User: The target is the ribonuclease P protein component from the Patescibacteria group.

Target sequence: MLKKINRLTKKKEFENVHKKGRPSFDKIMGVKTVGNELKLNRFGIIVSIKISKQAVIRNKVKRRLREAVRLEIDDLKPGNDIIIITLPLIKSCELKDISDSLKKHFYRLYLYKTKR

Starting minibinder: HFSAERRLFAELSARYERVKDYLPAESFSIAYMLLDIVAVGLREGLGSPAVTREILSEVRDIVDEGERQRAIEEANQ

All structures and binding outcomes here are computed predictions, unconfirmed by measurement.

Would you keep the S29W+M33I+D36I mutant or drop it?

Model: Drop it; predicted binding suffers greatly. In the starting binder, Ser29 hydrogen-bonds to target His18, Met33 nestles among target residues including Phe25, Ile83 and Ile85, and Asp36 forms a salt bridge with target Lys32. The mutant cannot be placed reliably on the target, and none of these second-helix changes can be blamed individually.

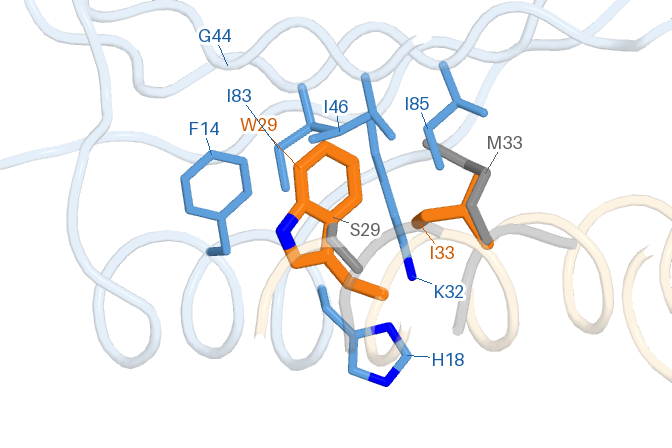
M33I and S29W near target Phe14, His18, Ile83 and Ile85, with old side chains gray, new ones orange and target residues blue. Dashes in these pictures mark polar contacts in a single prediction; some don't hold up in repeat predictions, and the text doesn't count them.

User: Does L23M+Y32S+I37A hold the target more firmly than the running best?

Model: No, less firmly than the start, by prediction. The changed positions keep their target partners: Lys11 for 23, His18 for 32, and Phe25 and Leu87 for 37. The smaller Ser32 and Ala37 may cover that surface less well, though the changes cannot be separated.

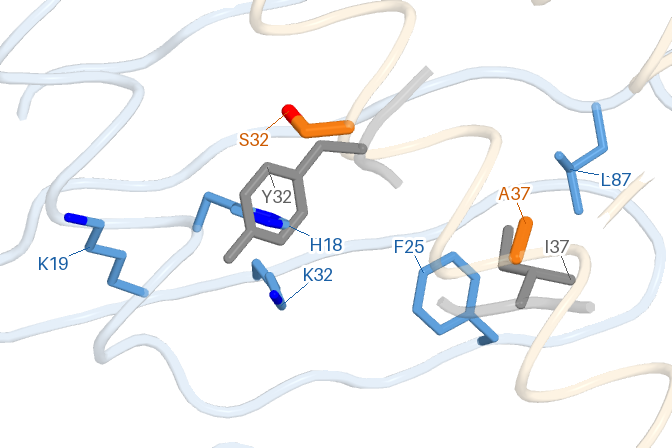
I37A and Y32S beside target His18, Phe25 and Leu87.

User: Would D21H+A25G+E26K disrupt binding?

Model: Yes, modelled binding is severely disrupted. Binder position 21 loses its backbone hydrogen bond to target Lys11, and Gly25 gives up most of alanine's contact with target Lys11 and Phe14. Position 26, which lay against target Ile46, now puts a positive charge near target Lys62. Any of these could contribute.

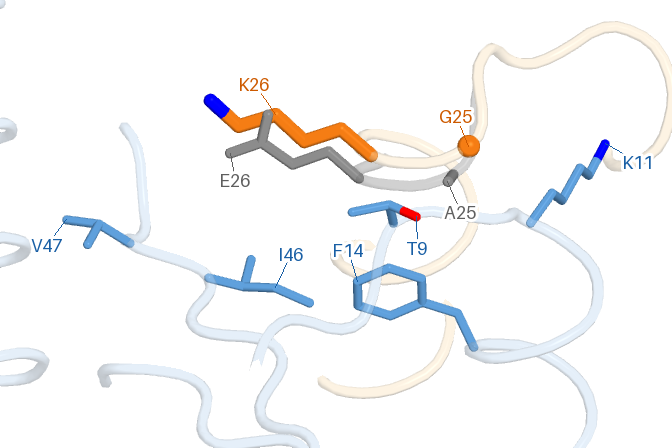
A25G and E26K with target Lys11, Phe14 and Ile46.

User: Categorise I30V: affinity-enhancing, affinity-reducing, or affinity-neutral.

Model: Affinity-enhancing in the predictions, so it becomes the running best. On the binder's second helix, Val30 keeps target Ile46 and also meets Ile85, although binder Glu58 loses contacts at target Ser48 and Ile49. Valine may fit this hydrophobic patch more comfortably than isoleucine.

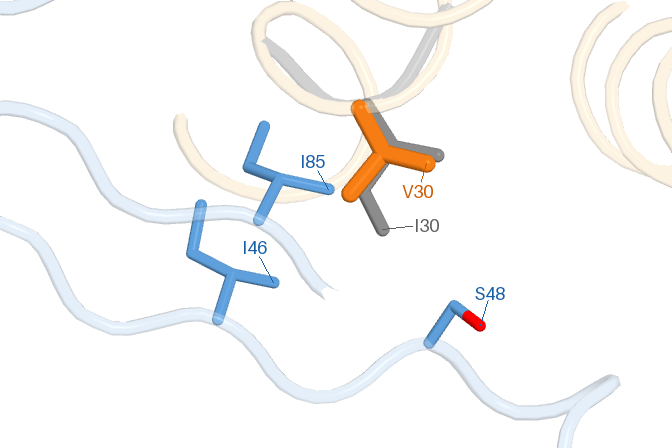
I30V against target Ile46, Ser48 and Ile85.

User: Indicate whether I37A raises, lowers, or preserves binding.

Model: It sharply lowers predicted binding. Binder Ile37 spans target Phe25 and Leu87, whereas alanine reaches only Phe25. Losing hydrophobic bulk is a plausible cost in this background.

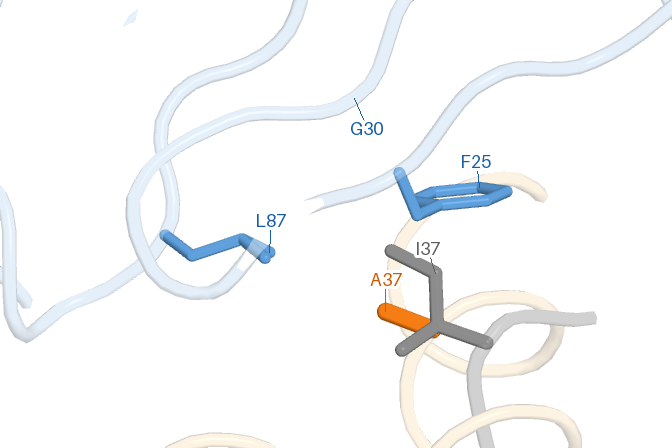
I37A near target Phe25, Gly30 and Leu87.

User: Would you keep D36E or drop it?

Model: Drop it; computed binding suffers. Like aspartate, binder Glu36 touches target Phe25 and pairs with Lys32, so its own contacts don't explain the decline. Nearby, binder Met33 loses touch with target Val31.

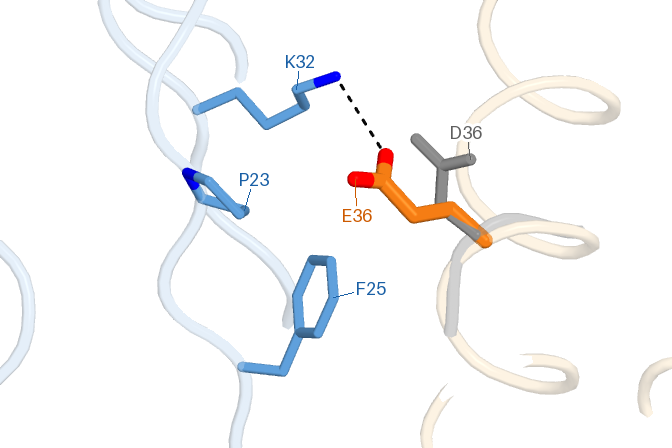
D36E beside target Pro23, Phe25 and Lys32.

User: Does V30L+D36E+I37A leave the target more firmly bound?

Model: Yes, more firmly in the model, and all three changes enter the running best. Binder Leu30 adds target Ser48 to Ile46 and Ile85, Glu36 retains the salt bridge, and Ala37 lets go of target Leu87. Since the latter two changes each hurt alone, leucine may be compensating, or the three may fit differently together.

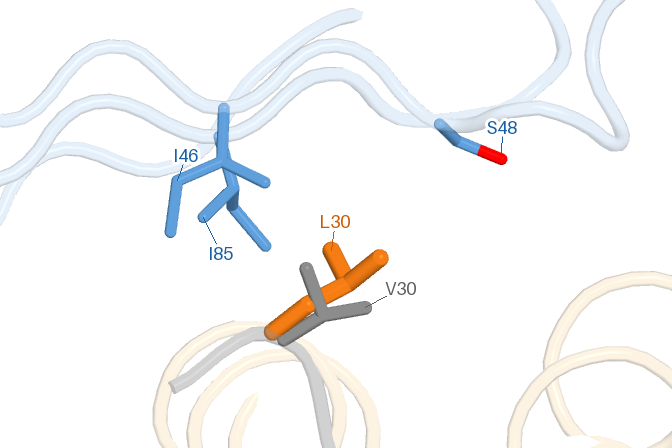
V30L with target Ile46, Ser48 and Ile85.

User: Would L23A disrupt binding?

Model: Yes, binding is predicted to weaken. This binder loop position hydrogen-bonds to target Lys11 through its backbone with either side chain. The contacts offer no explanation, though leucine might help shape the loop.

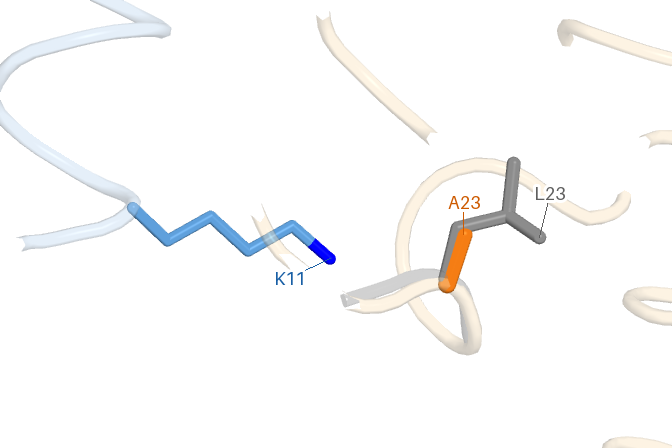
L23A next to target Lys11.

User: How would you categorise the effect of F28W on affinity?

Model: Strongly affinity-reducing, as modelled. On the second helix, Trp28 keeps phenylalanine's target neighbours Lys11, Glu15 and His18 and adds Phe14. However, binder Asp21 loses its backbone bond to target Lys11, and binder Glu26 leaves target Ile46. The larger ring may nudge the binder out of position.

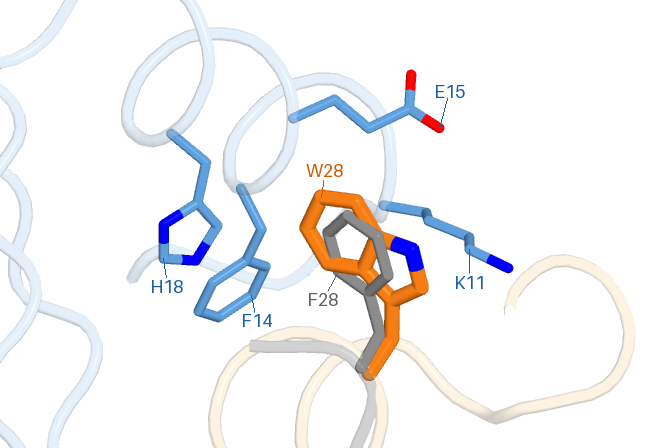
F28W among target Lys11, Phe14, Glu15 and His18.

User: Does E54S raise, lower, or preserve binding?

Model: It preserves predicted binding, and the running best stands. Glu54, on the binder's third helix, rests against target Pro88, while serine only grazes it. That contact seems to contribute little.

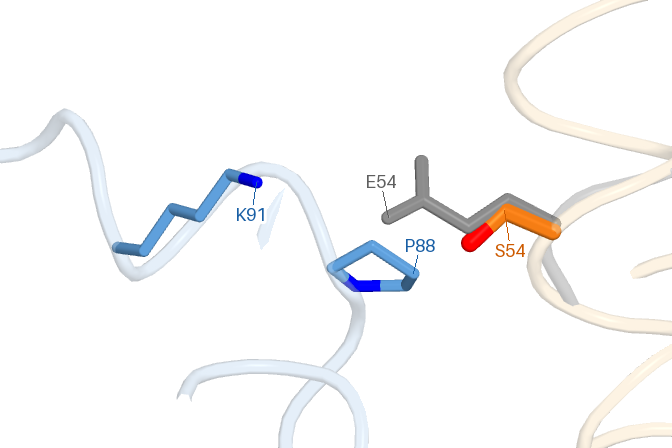
E54S near target Pro88 and Lys91.

User: Would you keep E54A or drop it?

Model: Either way; computed binding hardly shifts. Alanine also falls mostly out of reach of target Pro88, again suggesting a tolerant position. The running best retains Glu54.

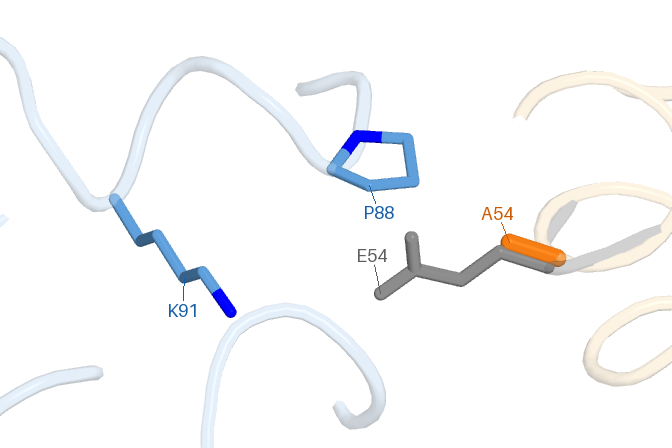
E54A beside target Pro88 and Lys91.

User: Is the target held more firmly with L30V?

Model: No, far less firmly, by prediction. Binder Val30 still meets target Ile46 and Ile85 but misses Ser48, and binder Glu26 parts from target Ile46. This reversal isolates leucine's value alongside Glu36 and Ala37, where its longer reach probably fills the patch better.

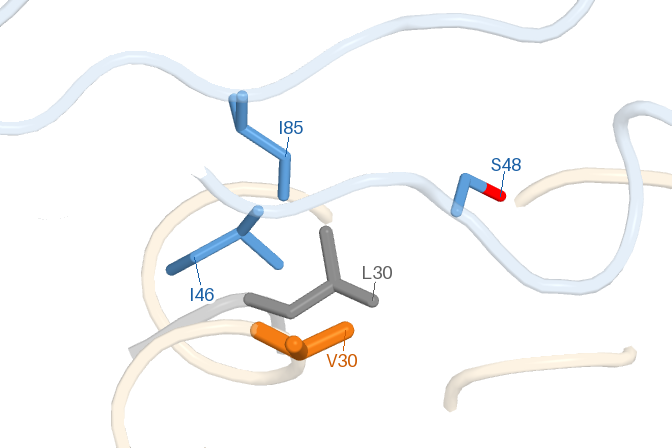
L30V against target Ile46, Ser48 and Ile85.

User: Would A37S disrupt binding?

Model: No, modelled binding looks undisturbed. Binder Ser37 keeps target Phe25 and also reaches Leu87, with no clear benefit. Either small residue appears acceptable in this background, and Ala37 stays.

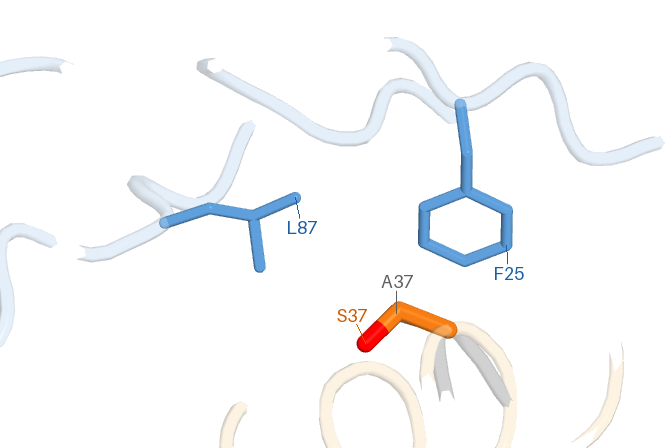
A37S with target Phe25 and Leu87.

User: Categorise M33F: enhancing, reducing, or neutral for affinity.

Model: Reducing, by a large predicted margin. Binder Met33 touches target His18, Phe25, Gly30, Val31, Lys32, Ile83 and Ile85, of which phenylalanine retains only Phe25, Gly30 and Ile85. Binder Leu30 also loses target Ile85. A flexible, unbranched chain can probably settle against these strands where a rigid ring cannot.

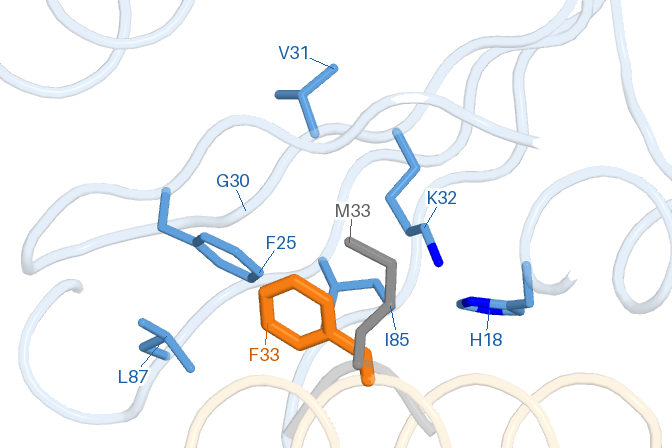
M33F among target His18, Phe25, Gly30, Val31, Lys32 and Ile85.

User: Indicate whether L23Q raises, lowers, or preserves binding.

Model: It lowers expected binding. Binder Gln23 keeps the backbone bond to target Lys11, but neighbouring Asp21 loses its own. With alanine also unfavorable, leucine's hydrophobic bulk may support this loop.

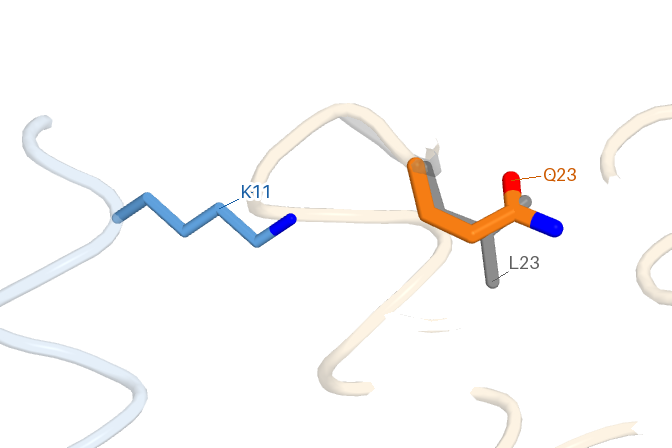
L23Q next to target Lys11.

User: Would you keep the E36H mutant or drop it?

Model: Drop it; predicted binding suffers. Binder His36 stays against target Phe25 and gains Pro23, but forfeits the salt bridge to Lys32. A mostly neutral ring is probably a poor substitute for a carboxylate facing lysine.

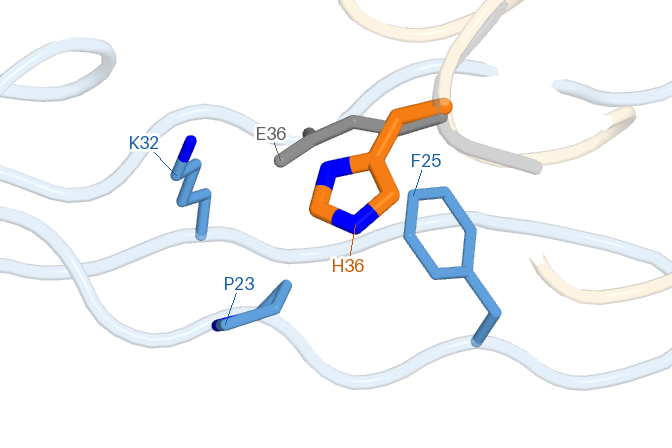
E36H beside target Pro23, Phe25 and Lys32.

User: Does G47F bind the target more firmly than the running best does?

Model: Yes, more firmly in the predictions, and it is carried forward. Gly47, in a binder loop, has no lasting target contact, whereas phenylalanine lies against target Lys27 and Leu87. Binder Leu46 now also meets target Phe25, Asp26 and Lys27. The ring seems to extend the interface by covering leucine and the nonpolar stem of lysine, bringing its neighbour along.

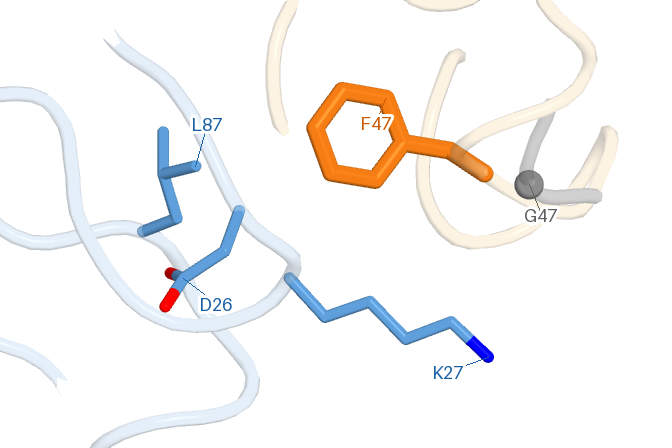
G47F near target Asp26, Lys27 and Leu87.

User: Would S29N disrupt binding?

Model: Yes, computed binding weakens. Binder Asn29 still touches target Phe14 and hydrogen-bonds to His18, but no longer sits snugly against that histidine. Binder Lys20 and Asp21 also lose their backbone bonds to target Lys11, suggesting that the larger side chain shifts this end of the interface.

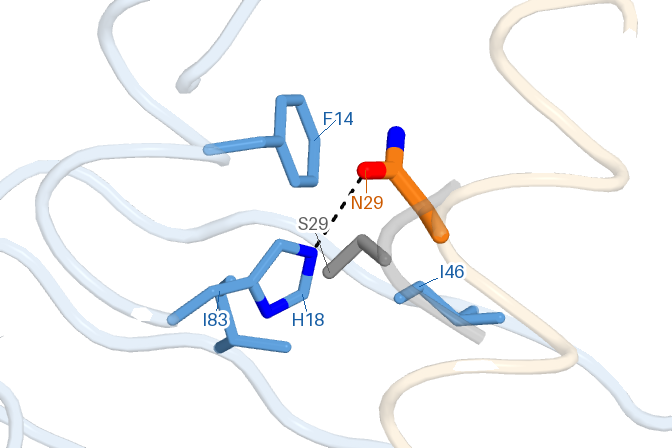
S29N with target Phe14, His18, Ile46 and Ile83.

User: Which design is best overall, and what does this target want from a binder?

Model: The best carries I30L+D36E+I37A+G47F and is predicted to bind far better than the start, with a confidently modelled interface.

Its sequence: HFSAERRLFAELSARYERVKDYLPAESFSLAYMLLEAVAVGLREGLFSPAVTREILSEVRDIVDEGERQRAIEEANQ

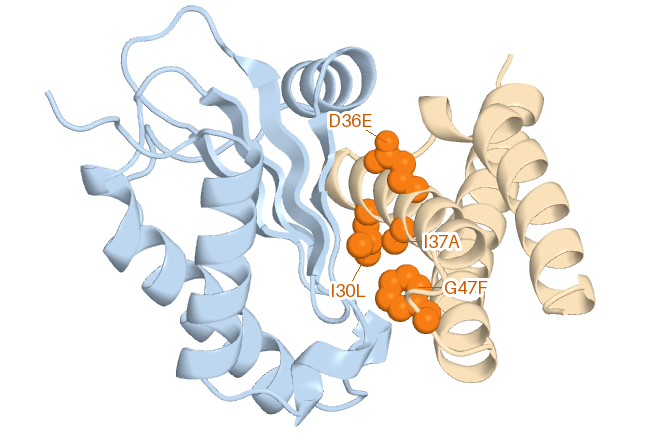
The whole final complex, with the target pale blue, the binder pale orange and side chains that differ from the start as orange spheres.

The predictions favor an interface built on the binder's second helix. Flexible Met33 lies across the target's strands, Leu30 covers target Ile46 and Ile85, and Phe28 and a small, hydrogen-bonding Ser29 fit beside target Phe14 and His18. An acidic residue at 36 pairs with target Lys32.

In the binder's loops, the predictions favor leucine at 23, where the backbone engages target Lys11, and phenylalanine at 47, against target Lys27 and Leu87. Binder Ser57, Glu58 and Asp61 add polar contacts around target Ser48 and Lys50, though no mutant tests them, while position 54 tolerates smaller residues.

They disfavor larger side chains at 28 and 29, a rigid ring at 33, alanine or glutamine at 23, and loss of the charge at 36. Context matters too: Glu36 and Ala37 each weaken predicted binding alongside Val30, so they are supported only as a set with Leu30.